Scientist: The starting design is an antibody Fv against a UspA domain-containing protein from Umbelopsis. How does it sit?

Target: MFKKTPMRMVIAVDNSSASRKAMSHGMAMADMLKDPPQVKIIYAIGLNPEQSKPIQFLDSLDRRNNMDIVEDSKGEVENIKGWLNEFSKKHGNYEFVTIQRHEPVGQIITQFLYDMPADMLVIGSSSRSSVSGMIKSLLGSTCEYCIRHSPCPVTIVKQSDTKAAD

Starting Fv: VH: EVQLQQSGVELVRAGSSVKMSCKASGYKLRGPGMNWVKQRPGQGLEWIGYNFAYIGNATYNEKFKGKTTLTVDKSSNTAYMQLRSLTSEDSAVYFCARYGPEDYTDSLEYWGQGTTLTVSS VL: DIQMTQIPSSLSASLGDRVSISCRASQDISKMVNWYQQKPDGTIKLLIYFTSELLSGVPSRFSGSGSGTDYSLTISNLEQEDIATYFCQQFLTRLYTFGGGTKLEIK

Backbone model:
């Protein structure tokens, strides 16, 4: 019996409804495959290289200090693990990975994909607004970065307010 | 079984340059980030920088900017550090180190054995 | 730069002792501290990350604690193999900084 090399799927998440939908969709896709893929759920935590940042209009950058980011991430990890338990009722090898670096989240995800190649990246279409008064981008900065720089195909799971209500 | 194998002892003249290596084994790297750390005799550890080579990025401790160049050869899975304009202050053990899979934070789980550099006047 | 002050610089103890090594940061670093062990042959390994998280394979007699600016590494029931130099490291910022080290010797 030959050992098969399963498809490798990476799902990048944060504690957002878009990411919850992305995880649900990616895991449903994995369940539909005849040969179950290896699925890795990645929660990327981007710390600021310097503790403080200039007060400016910033798109996509996290304005929290690193201490707050780390503290908030603990609760987010538990919440995301709850989604994994909820959605992992069927097959597939699922692994949850937390990656913390002093880089923007999109760069962390991309570096991971270069180090640990995958056949597909699944990611939600939006990120949380990080600054009051800033115009939220249609796709979010992480999604835009991954589209531009991912070494593998990217599947974008669209977030819609009308669908998310249910 | 992840290992970082560093090049051997270097004895060089002041004013010259040296290039030392750190070869990764035990898993394949496609664009490795490799940290470098200096330890002078009887002193603590000092972070030099890291190379995030898949997009040509290296980040340096400001103290080592201009002194060092960090590169990666993807085909040989090997990271390099070049030190230039050597002085006696550069005599030290130099380590390569990398983040590990159990803790994906900024903790350096894998370390090379160190390369001892002695700079003679 | 965040300075890490490590006390004592050297420590002499007997087998079976409980020893503690102190590390103080120049500012609150929110438990973002790692601890490393350097054996006499010069090899370095990670022991503890995020103040108190024990790396897989590290003996349970090692423990870490602390908050704010003050952190410690404790070795209970000291063994011969624990002869080493110990370093703390902050990772609140990308410019990682290390304590000056504590050399542990057996009487």
């Amino acid at each position: 019996m030959f050992k098969k090399t399963p498809m490798r799927m990476v799902i990048a998440v944060d504690n957002s409804s878009a990411s919850r939908k992305a995880m649900s969709h990616g895991m449903a896709m994995a369940d539909m495959l005849k040969d179950p893929p290896q699925v890795k759920i990645i929660y990327a935590i981007g710390l600021n290289p310097e503790q403080s940042k200039p007060i400016q209009f910033l798109d996509s950058l996290d304005r929290r200090n690193n201490m707050d980011i780390v503290e908030d991430s603990k609760g987010e990890v538990e919440n995301i693990k709850g989604w994994l338990n909820e959605f992992s009722k069927k097959h597939g090898n699922y692994e949850f990975v937390t990656i913390q670096r002093h880089e923007p989240v999109g760069q962390i995800i991309t570096q991971f994909l270069y180090d640990m190649p995958a056949d597909m990246l699944v990611i939600g279409s939006s990120s949380r607004s990080s600054v009051s008064g800033m115009i939220k981008s249609l796709l979010g900065s992480t999604c835009e970065y991954c589209i531009r720089h991912s070494p593998c195909p990217v599947t974008i799971v669209k977030q819609s307010d009308t669908k998310a209500a249910d | 079984e992840v290992q970082l194998q560093q090049s051997g002892v270097e004895l060089v003249r002041a004013g010259s340059s040296v290039k030392m290596s750190c070869k990764a084994s035990g898993y394949k790297l496609r664009g490795p980030g490799m940290n470098w750390v200096k330890q002078r005799p009887g002193q603590g550890l000092e972070w030099i920088g890291y190379n995030f080579a898949y997009i040509g990025n290296a980040t340096y401790n400001e103290k080592f900017k201009g002194k060092t160049t960090l590169t990666v050869d993807k085909s040989s899975n090997t990271a390099y550090m070049q030190l230039r304009s050597l002085t006696s202050e550069d005599s030290a053990v130099y380590f390569c180190a990398r983040y590990g899979p159990e803790d994906y934070t900024d903790s350096l789980e894998y370390w090379g054995q160190g390369t001892t550099l002695t700079v003679s006047s | 730069d965040i300075q890490m002050t490590q006390i004592p610089s050297s420590l002499s103890a007997s087998l079976g002792d409980r020893v503690s090594i102190s590390c103080r940061a120049s500012q609150d670093i929110s438990k973002m501290v790692n601890w490393y062990q350097q054996k006499p042959d010069g090899t370095i390994k990670l022991l503890i990350y995020f103040t108190s998280e024990l790396l897989s394979g590290v003996p349970s007699r090692f423990s870490g604690s602390g908050s704010g600016t003050d952190y410690s590494l404790t070795i209970s029931n000291l063994e011969q193999e624990d002869i080493a130099t110990y370093f703390c490291q902050q990772f609140l910022t990308r410019l990682y900084t290390f304590g000056g080290g504590t050399k542990l010797e057996i009487k």

Colleague: The structures and binding effects are all model predictions, so experiments might show something different. H: and L: mark the binder's heavy and light chains, and target residues have no prefix. Numbering is sequential along each chain, not by an antibody scheme.

CDR-H3 lies along the target's strand from V97 to R101, with H:R98 forming a salt bridge to D115. H:R30, H:F52 and H:Y54 cover the helix bearing Q107, Q111 and Y114. CDR-L1 rests against M67 and V70, while CDR-L3 meets N66 and the loops around P49 and H102.

Scientist: What happens with H:Y50K and H:Y99W together?

Colleague: Computed binding goes down. The lysine replaces a hydrogen bond to E103 with a salt bridge, and the tryptophan lies against R101 as the tyrosine does. However, H:F52 loses Q107, and L:R94 loses its hydrogen bond to the H102 backbone. These losses may outweigh the charge pair, though neither substitution can be blamed alone. The starting design remains the parent.

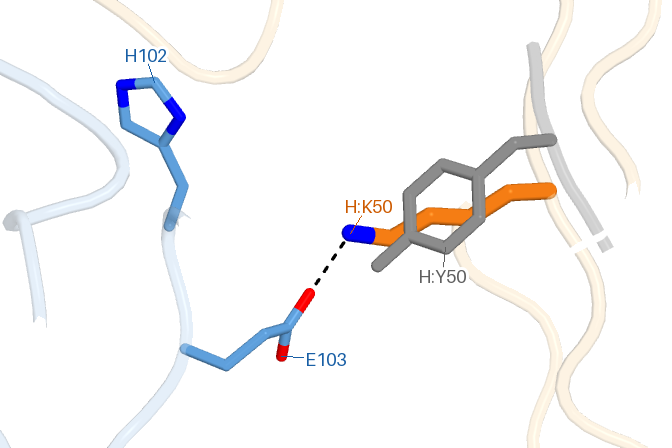
H:Y50K near H102 and E103, with the old side chain gray, the new one orange and target residues blue. Throughout, dashed lines are the polar contacts of just the one model drawn; the description keeps to bonds found in a majority of the models.

Scientist: How about H:P32I, in CDR-H1?

Colleague: It ranks about level with the parent, which stays. Proline only grazes D115, whereas isoleucine rests against it. H:Y54 also gains contact with H149, and L:L92 with N66, but the extra packing brings no clear benefit.

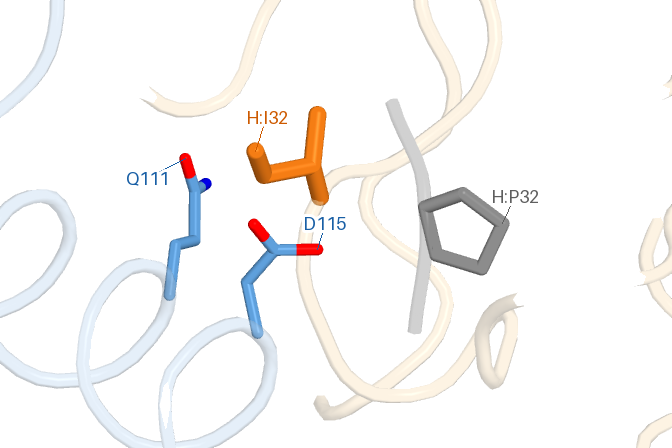
H:P32I beside Q111 and D115.

Scientist: And H:P101F, in CDR-H3?

Colleague: That is predicted to be advantageous. Proline has no stable contact with the target, while phenylalanine reaches D115, and H:Y54 picks up H149. The ring plausibly covers helix surface that proline leaves open. This variant becomes the parent.

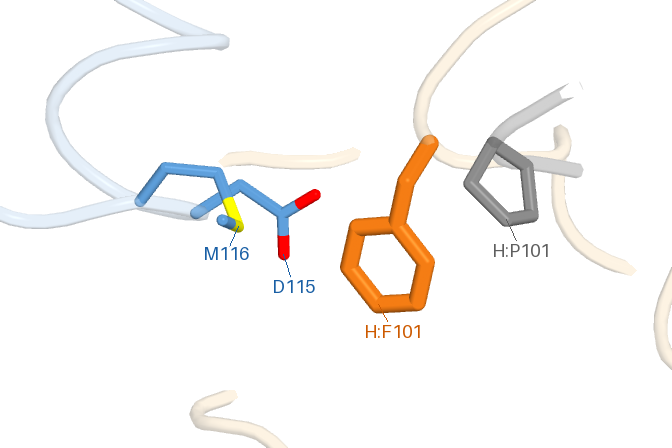
H:P101F with D115 and M116.

Scientist: What does combining H:I55W and H:G100R do?

Colleague: It ranks far lower and is dropped. In the parent, H:I55 in CDR-H2 brushes Q107 and Y145, and H:G100 in CDR-H3 brushes R101. The variant cannot be placed reliably on the target, so its contacts are unknown. Added bulk could be the trouble at either site.

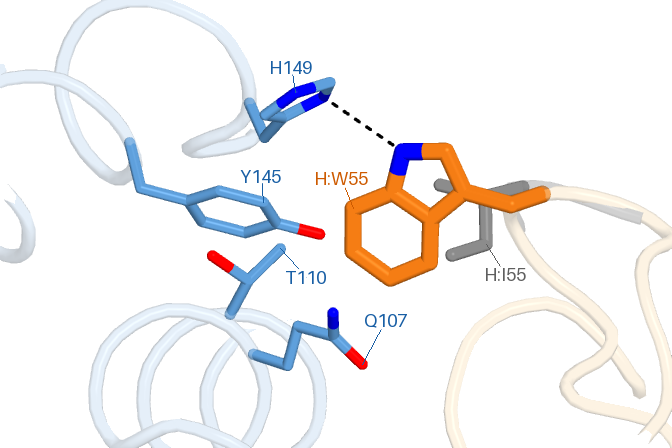
H:I55W with Q107, T110, Y145 and H149.

Scientist: What about L:Y96W, in CDR-L3?

Colleague: Computed binding is essentially unchanged. Either ring only skims H102, so the larger one seems to find nothing more to cover. The parent keeps tyrosine.

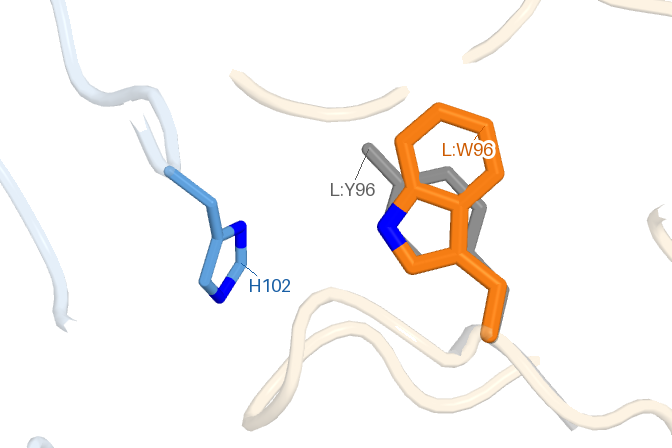
L:Y96W near H102.

Scientist: How does H:G100D fare?

Colleague: It is predicted to be damaging, so glycine stays. The aspartate's backbone makes a hydrogen bond to R101, which glycine hardly meets. Elsewhere, H:R30 leaves Y114, H:P32 leaves D115, and H:Y50 loses its hydrogen bond to E103. Variants with either charge here rank lower, which suggests that the loop needs glycine's small size or flexibility, although the arginine comes with another substitution.

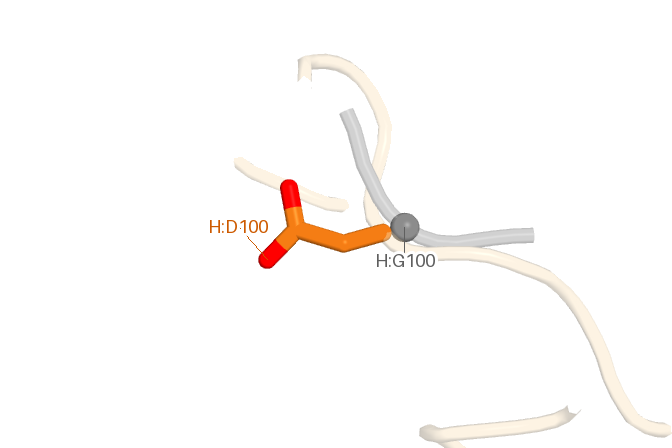
H:G100D, with no target residue near enough to draw.

Scientist: And H:D103N, further along that loop?

Colleague: Computed binding goes up, making this the parent. Aspartate has only a glancing contact with T98, and asparagine has no persistent partner, so the contacts do not explain it. Removing a negative charge from an acidic loop might help, but that is conjecture.

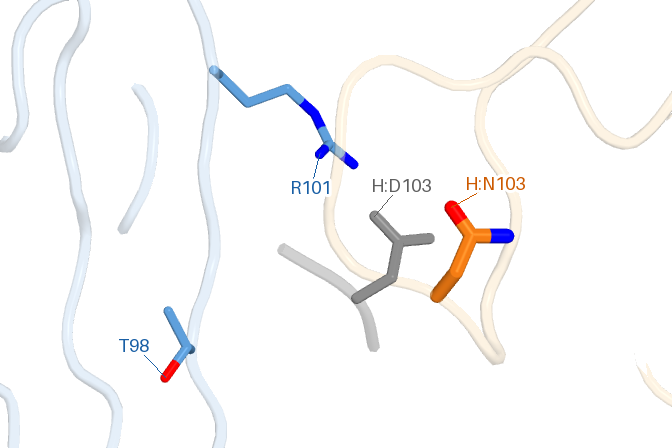
H:D103N with T98 and R101.

Scientist: What follows from H:Y104V with H:T105G?

Colleague: The pair is predicted to be tolerated, with no gain to carry forward. H:Y104 lies against V97, I99 and F112 and pairs its backbone with that of Q100, and both original residues hydrogen-bond to R101 through their backbones. Valine instead rests on T98, and glycine scarcely reaches Q100.

Their neighbors may compensate. H:G100 gains a backbone hydrogen bond to R101, and H:E102 forms a salt bridge with K40, though it also approaches the like-charged E95.

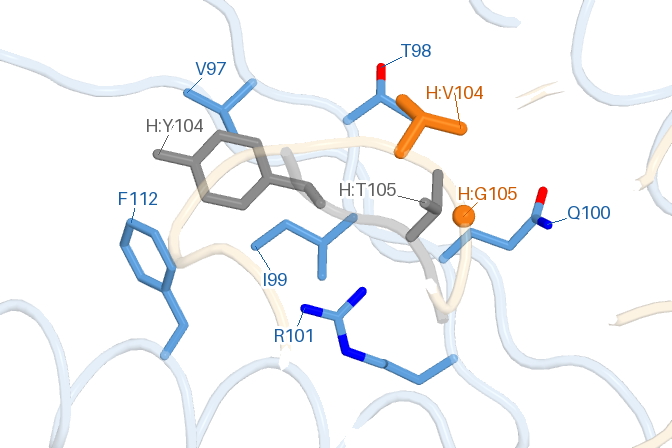
H:Y104V and H:T105G beside F112 and the strand from V97 to R101.

Scientist: Where does H:D106S rank?

Colleague: About where the parent does. This CDR-H3 aspartate leans on R101 and hydrogen-bonds to H102. Serine bonds to the Q100 backbone instead, while H:P32 gains contact with Y114. It looks like an even exchange of polar contacts, and aspartate is retained.

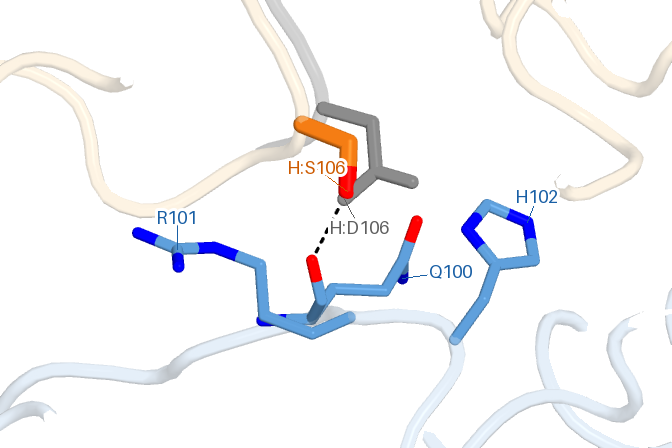
H:D106S with Q100, R101 and H102.

Scientist: What does H:Y104V do by itself?

Colleague: Computed binding holds steady, and the parent is unchanged. Valine again trades V97, I99 and F112 for T98 and loses the bond to R101, but here the backbone pairing with Q100 survives. H:E102 again approaches K40 and E95, and also meets M116. The tyrosine ring seems replaceable despite its broad contact, perhaps because the loop adjusts.

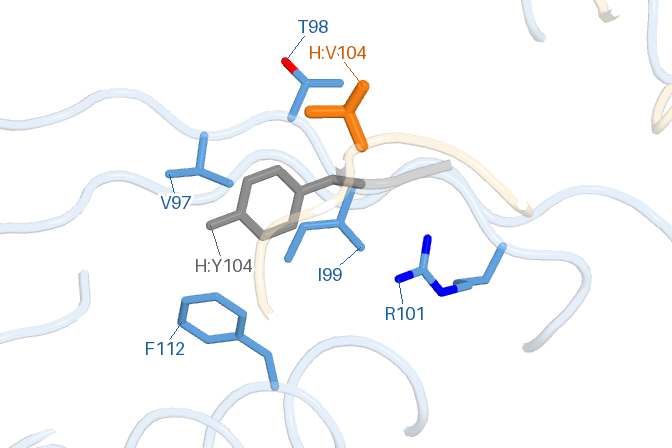
H:Y104V with V97, T98, I99, R101 and F112.

Scientist: And L:R94G, in CDR-L3?

Colleague: That variant ranks lower. Arginine lies against P49 and H102 and exchanges hydrogen bonds with H102. Glycine offers only a backbone bond to P49, and a new bond from H:D106 to the H102 backbone apparently cannot make up the difference. The long side chain probably helps by spanning these target loops, and it stays.

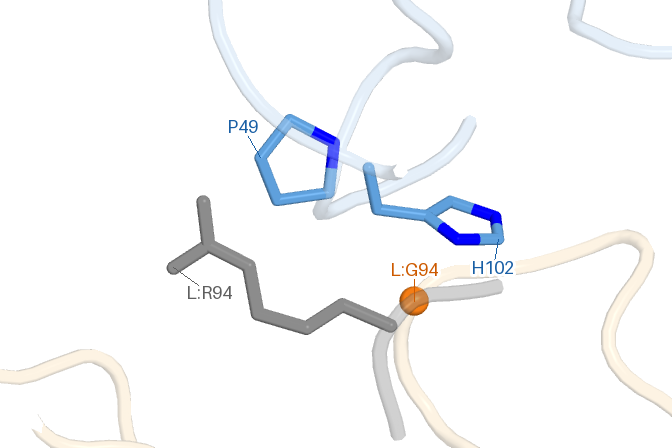
L:R94G beside P49 and H102.

Scientist: What is the effect of H:Y99G?

Colleague: Computed binding falls, so tyrosine is kept. Its ring sits against R101, whereas glycine holds no lasting contact, although H:D106 gains packing with H102. Aromatic rings suit arginine's flat, charged end, so losing that surface is a likely cost. Glycine may also loosen CDR-H3.

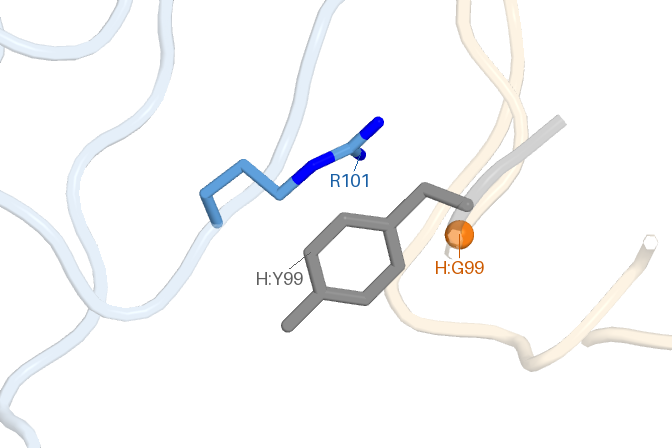
H:Y99G next to R101.

Scientist: How about H:I55V?

Colleague: It is predicted to be tolerated, without displacing the parent. Isoleucine lightly touches Y145, and valine lightly touches Y145 and H149. Either modest, branched side chain seems adequate at this edge of the interface.

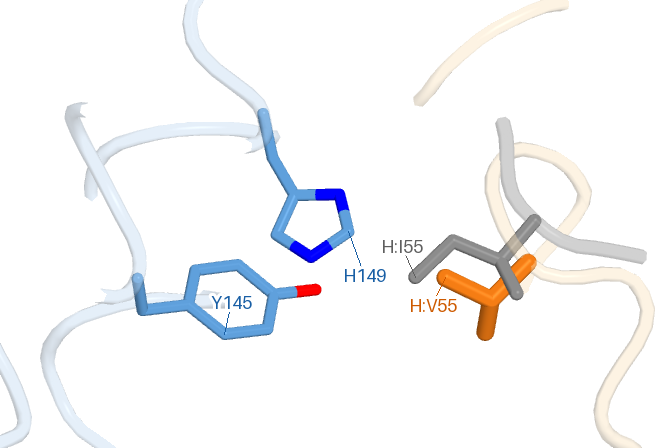
H:I55V near Y145 and H149.

Scientist: What happens when L:S30W accompanies L:L92Q?

Colleague: Computed binding drops sharply, and neither is kept. In CDR-L1, serine contacts M67, while tryptophan spreads over Q51, N65, N66 and M67, and L:D28 loses its hold on M67. In CDR-L3, glutamine preserves leucine's backbone bonds to N66 and H102 but rests on Q51 instead of N66. Crowding by tryptophan or the loss of leucine's packing could be responsible, and this variant cannot separate them.

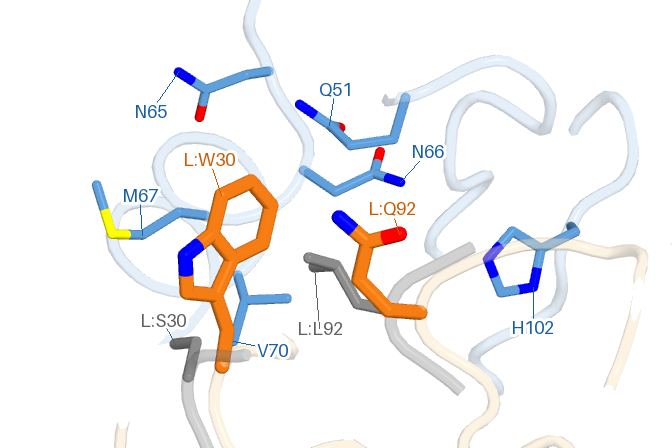
L:L92Q and L:S30W with Q51, N65, N66, M67, V70 and H102.

Scientist: And L:L92V alone?

Colleague: It ranks below the parent, so leucine remains. The backbone bonds to N66 and H102 persist, but packing against N66 disappears, as it does with glutamine. That shared loss suggests that leucine's reach and nonpolar shape matter beyond what its backbone provides.

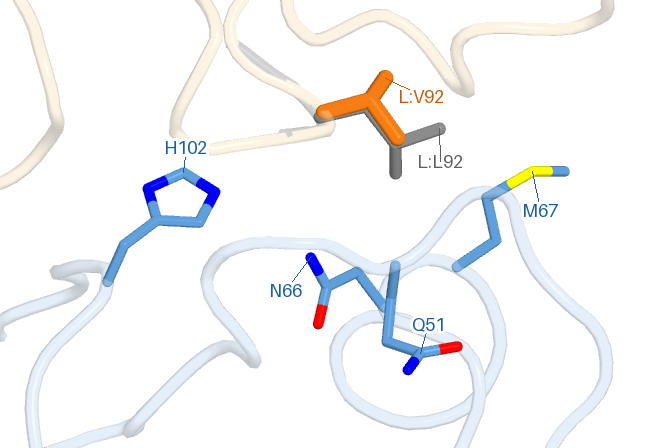
L:L92V with Q51, N66, M67 and H102.

Scientist: What about H:G31F together with L:T93S?

Colleague: This variant ranks higher and becomes the parent. In CDR-H1, glycine skims Q111 and Y114, while phenylalanine has no consistent target contact. In CDR-L3, threonine brushes P49, Q51 and H102, and serine only H102. Elsewhere, H:I55 settles against Q107, H:Y54 loses H149, and L:R94 loses its bond to the H102 backbone. These contacts give no clear explanation. The effect may be indirect, and neither substitution can take sole credit.

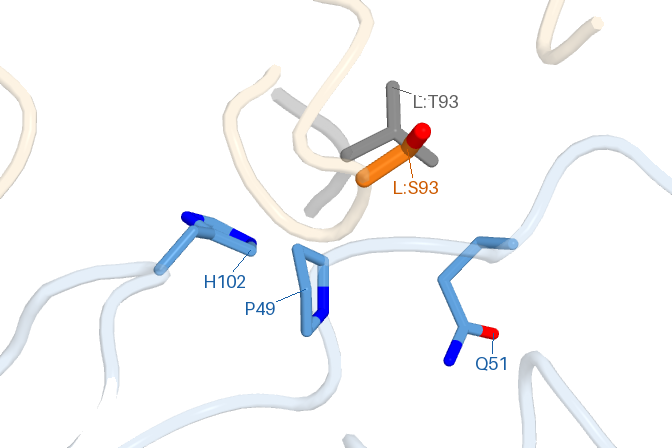
L:T93S near P49, Q51 and H102.

Scientist: How does H:F52N, in CDR-H2, compare?

Colleague: It is predicted to be damaging and is not adopted. Phenylalanine covers Q111 and Y114, whereas asparagine just grazes E103 and Q111. H:F31 now reaches Y114, but H:Y50 loses a hydrogen bond to Q111, and L:R94 its salt bridge with E103. A small polar amide probably cannot replace the ring's broad surface against the helix.

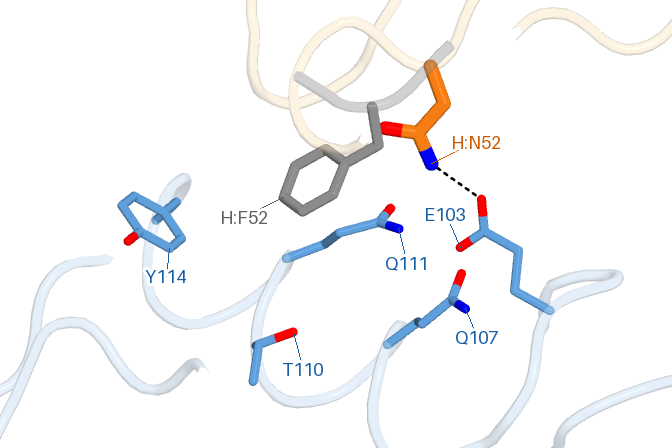
H:F52N with E103, Q107, T110, Q111 and Y114.

Scientist: Which design ranks best overall?

Colleague: The one carrying H:G31F, H:P101F, H:D103N and L:T93S. It ranks far higher than the start, and its interface is predicted with confidence.

Its sequence is: VH: EVQLQQSGVELVRAGSSVKMSCKASGYKLRFPGMNWVKQRPGQGLEWIGYNFAYIGNATYNEKFKGKTTLTVDKSSNTAYMQLRSLTSEDSAVYFCARYGFENYTDSLEYWGQGTTLTVSS VL: DIQMTQIPSSLSASLGDRVSISCRASQDISKMVNWYQQKPDGTIKLLIYFTSELLSGVPSRFSGSGSGTDYSLTISNLEQEDIATYFCQQFLSRLYTFGGGTKLEIK

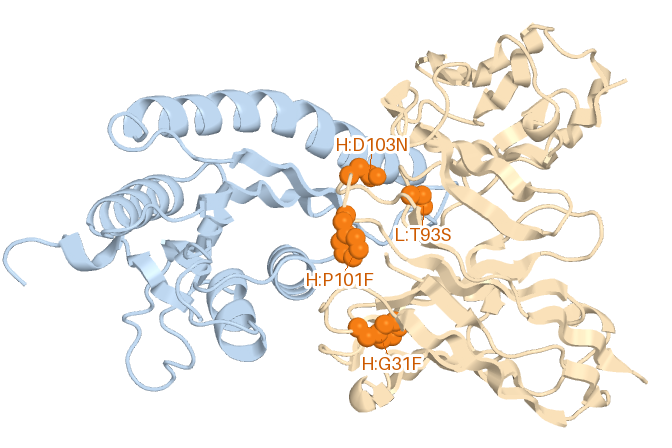
The whole final complex, with the target pale blue, the binder pale orange and side chains that differ from the start as orange spheres.

Scientist: So what does this target want from a binder?

Colleague: The predictions favor aromatic rings against the helix and strand: H:F52 on Q111 and Y114, H:F101 on D115, and H:Y99 on R101. In the light chain, they favor leucine at L:92 against N66, and arginine at L:94 reaching P49, H102 and E103. The H:R98 salt bridge to D115 and the L:F91 backbone bond to H102 appear in both the starting and final designs, though no substitution tests them.

Asparagine is preferred to aspartate at H:103, and H:F31 with L:S93 is favored as a pair, both for unclear reasons. There is latitude for smaller side chains at H:55 and from H:104 to H:106.

The predictions argue against removing the rings at H:52 or H:99, shortening L:92 or L:94, or putting aspartate at H:100. They also disfavor H:Y50K with H:Y99W, and especially H:I55W with H:G100R and L:S30W with L:L92Q. Extra bulk or a new polar bond does not reliably raise computed binding, so each is best judged alongside the contacts it displaces.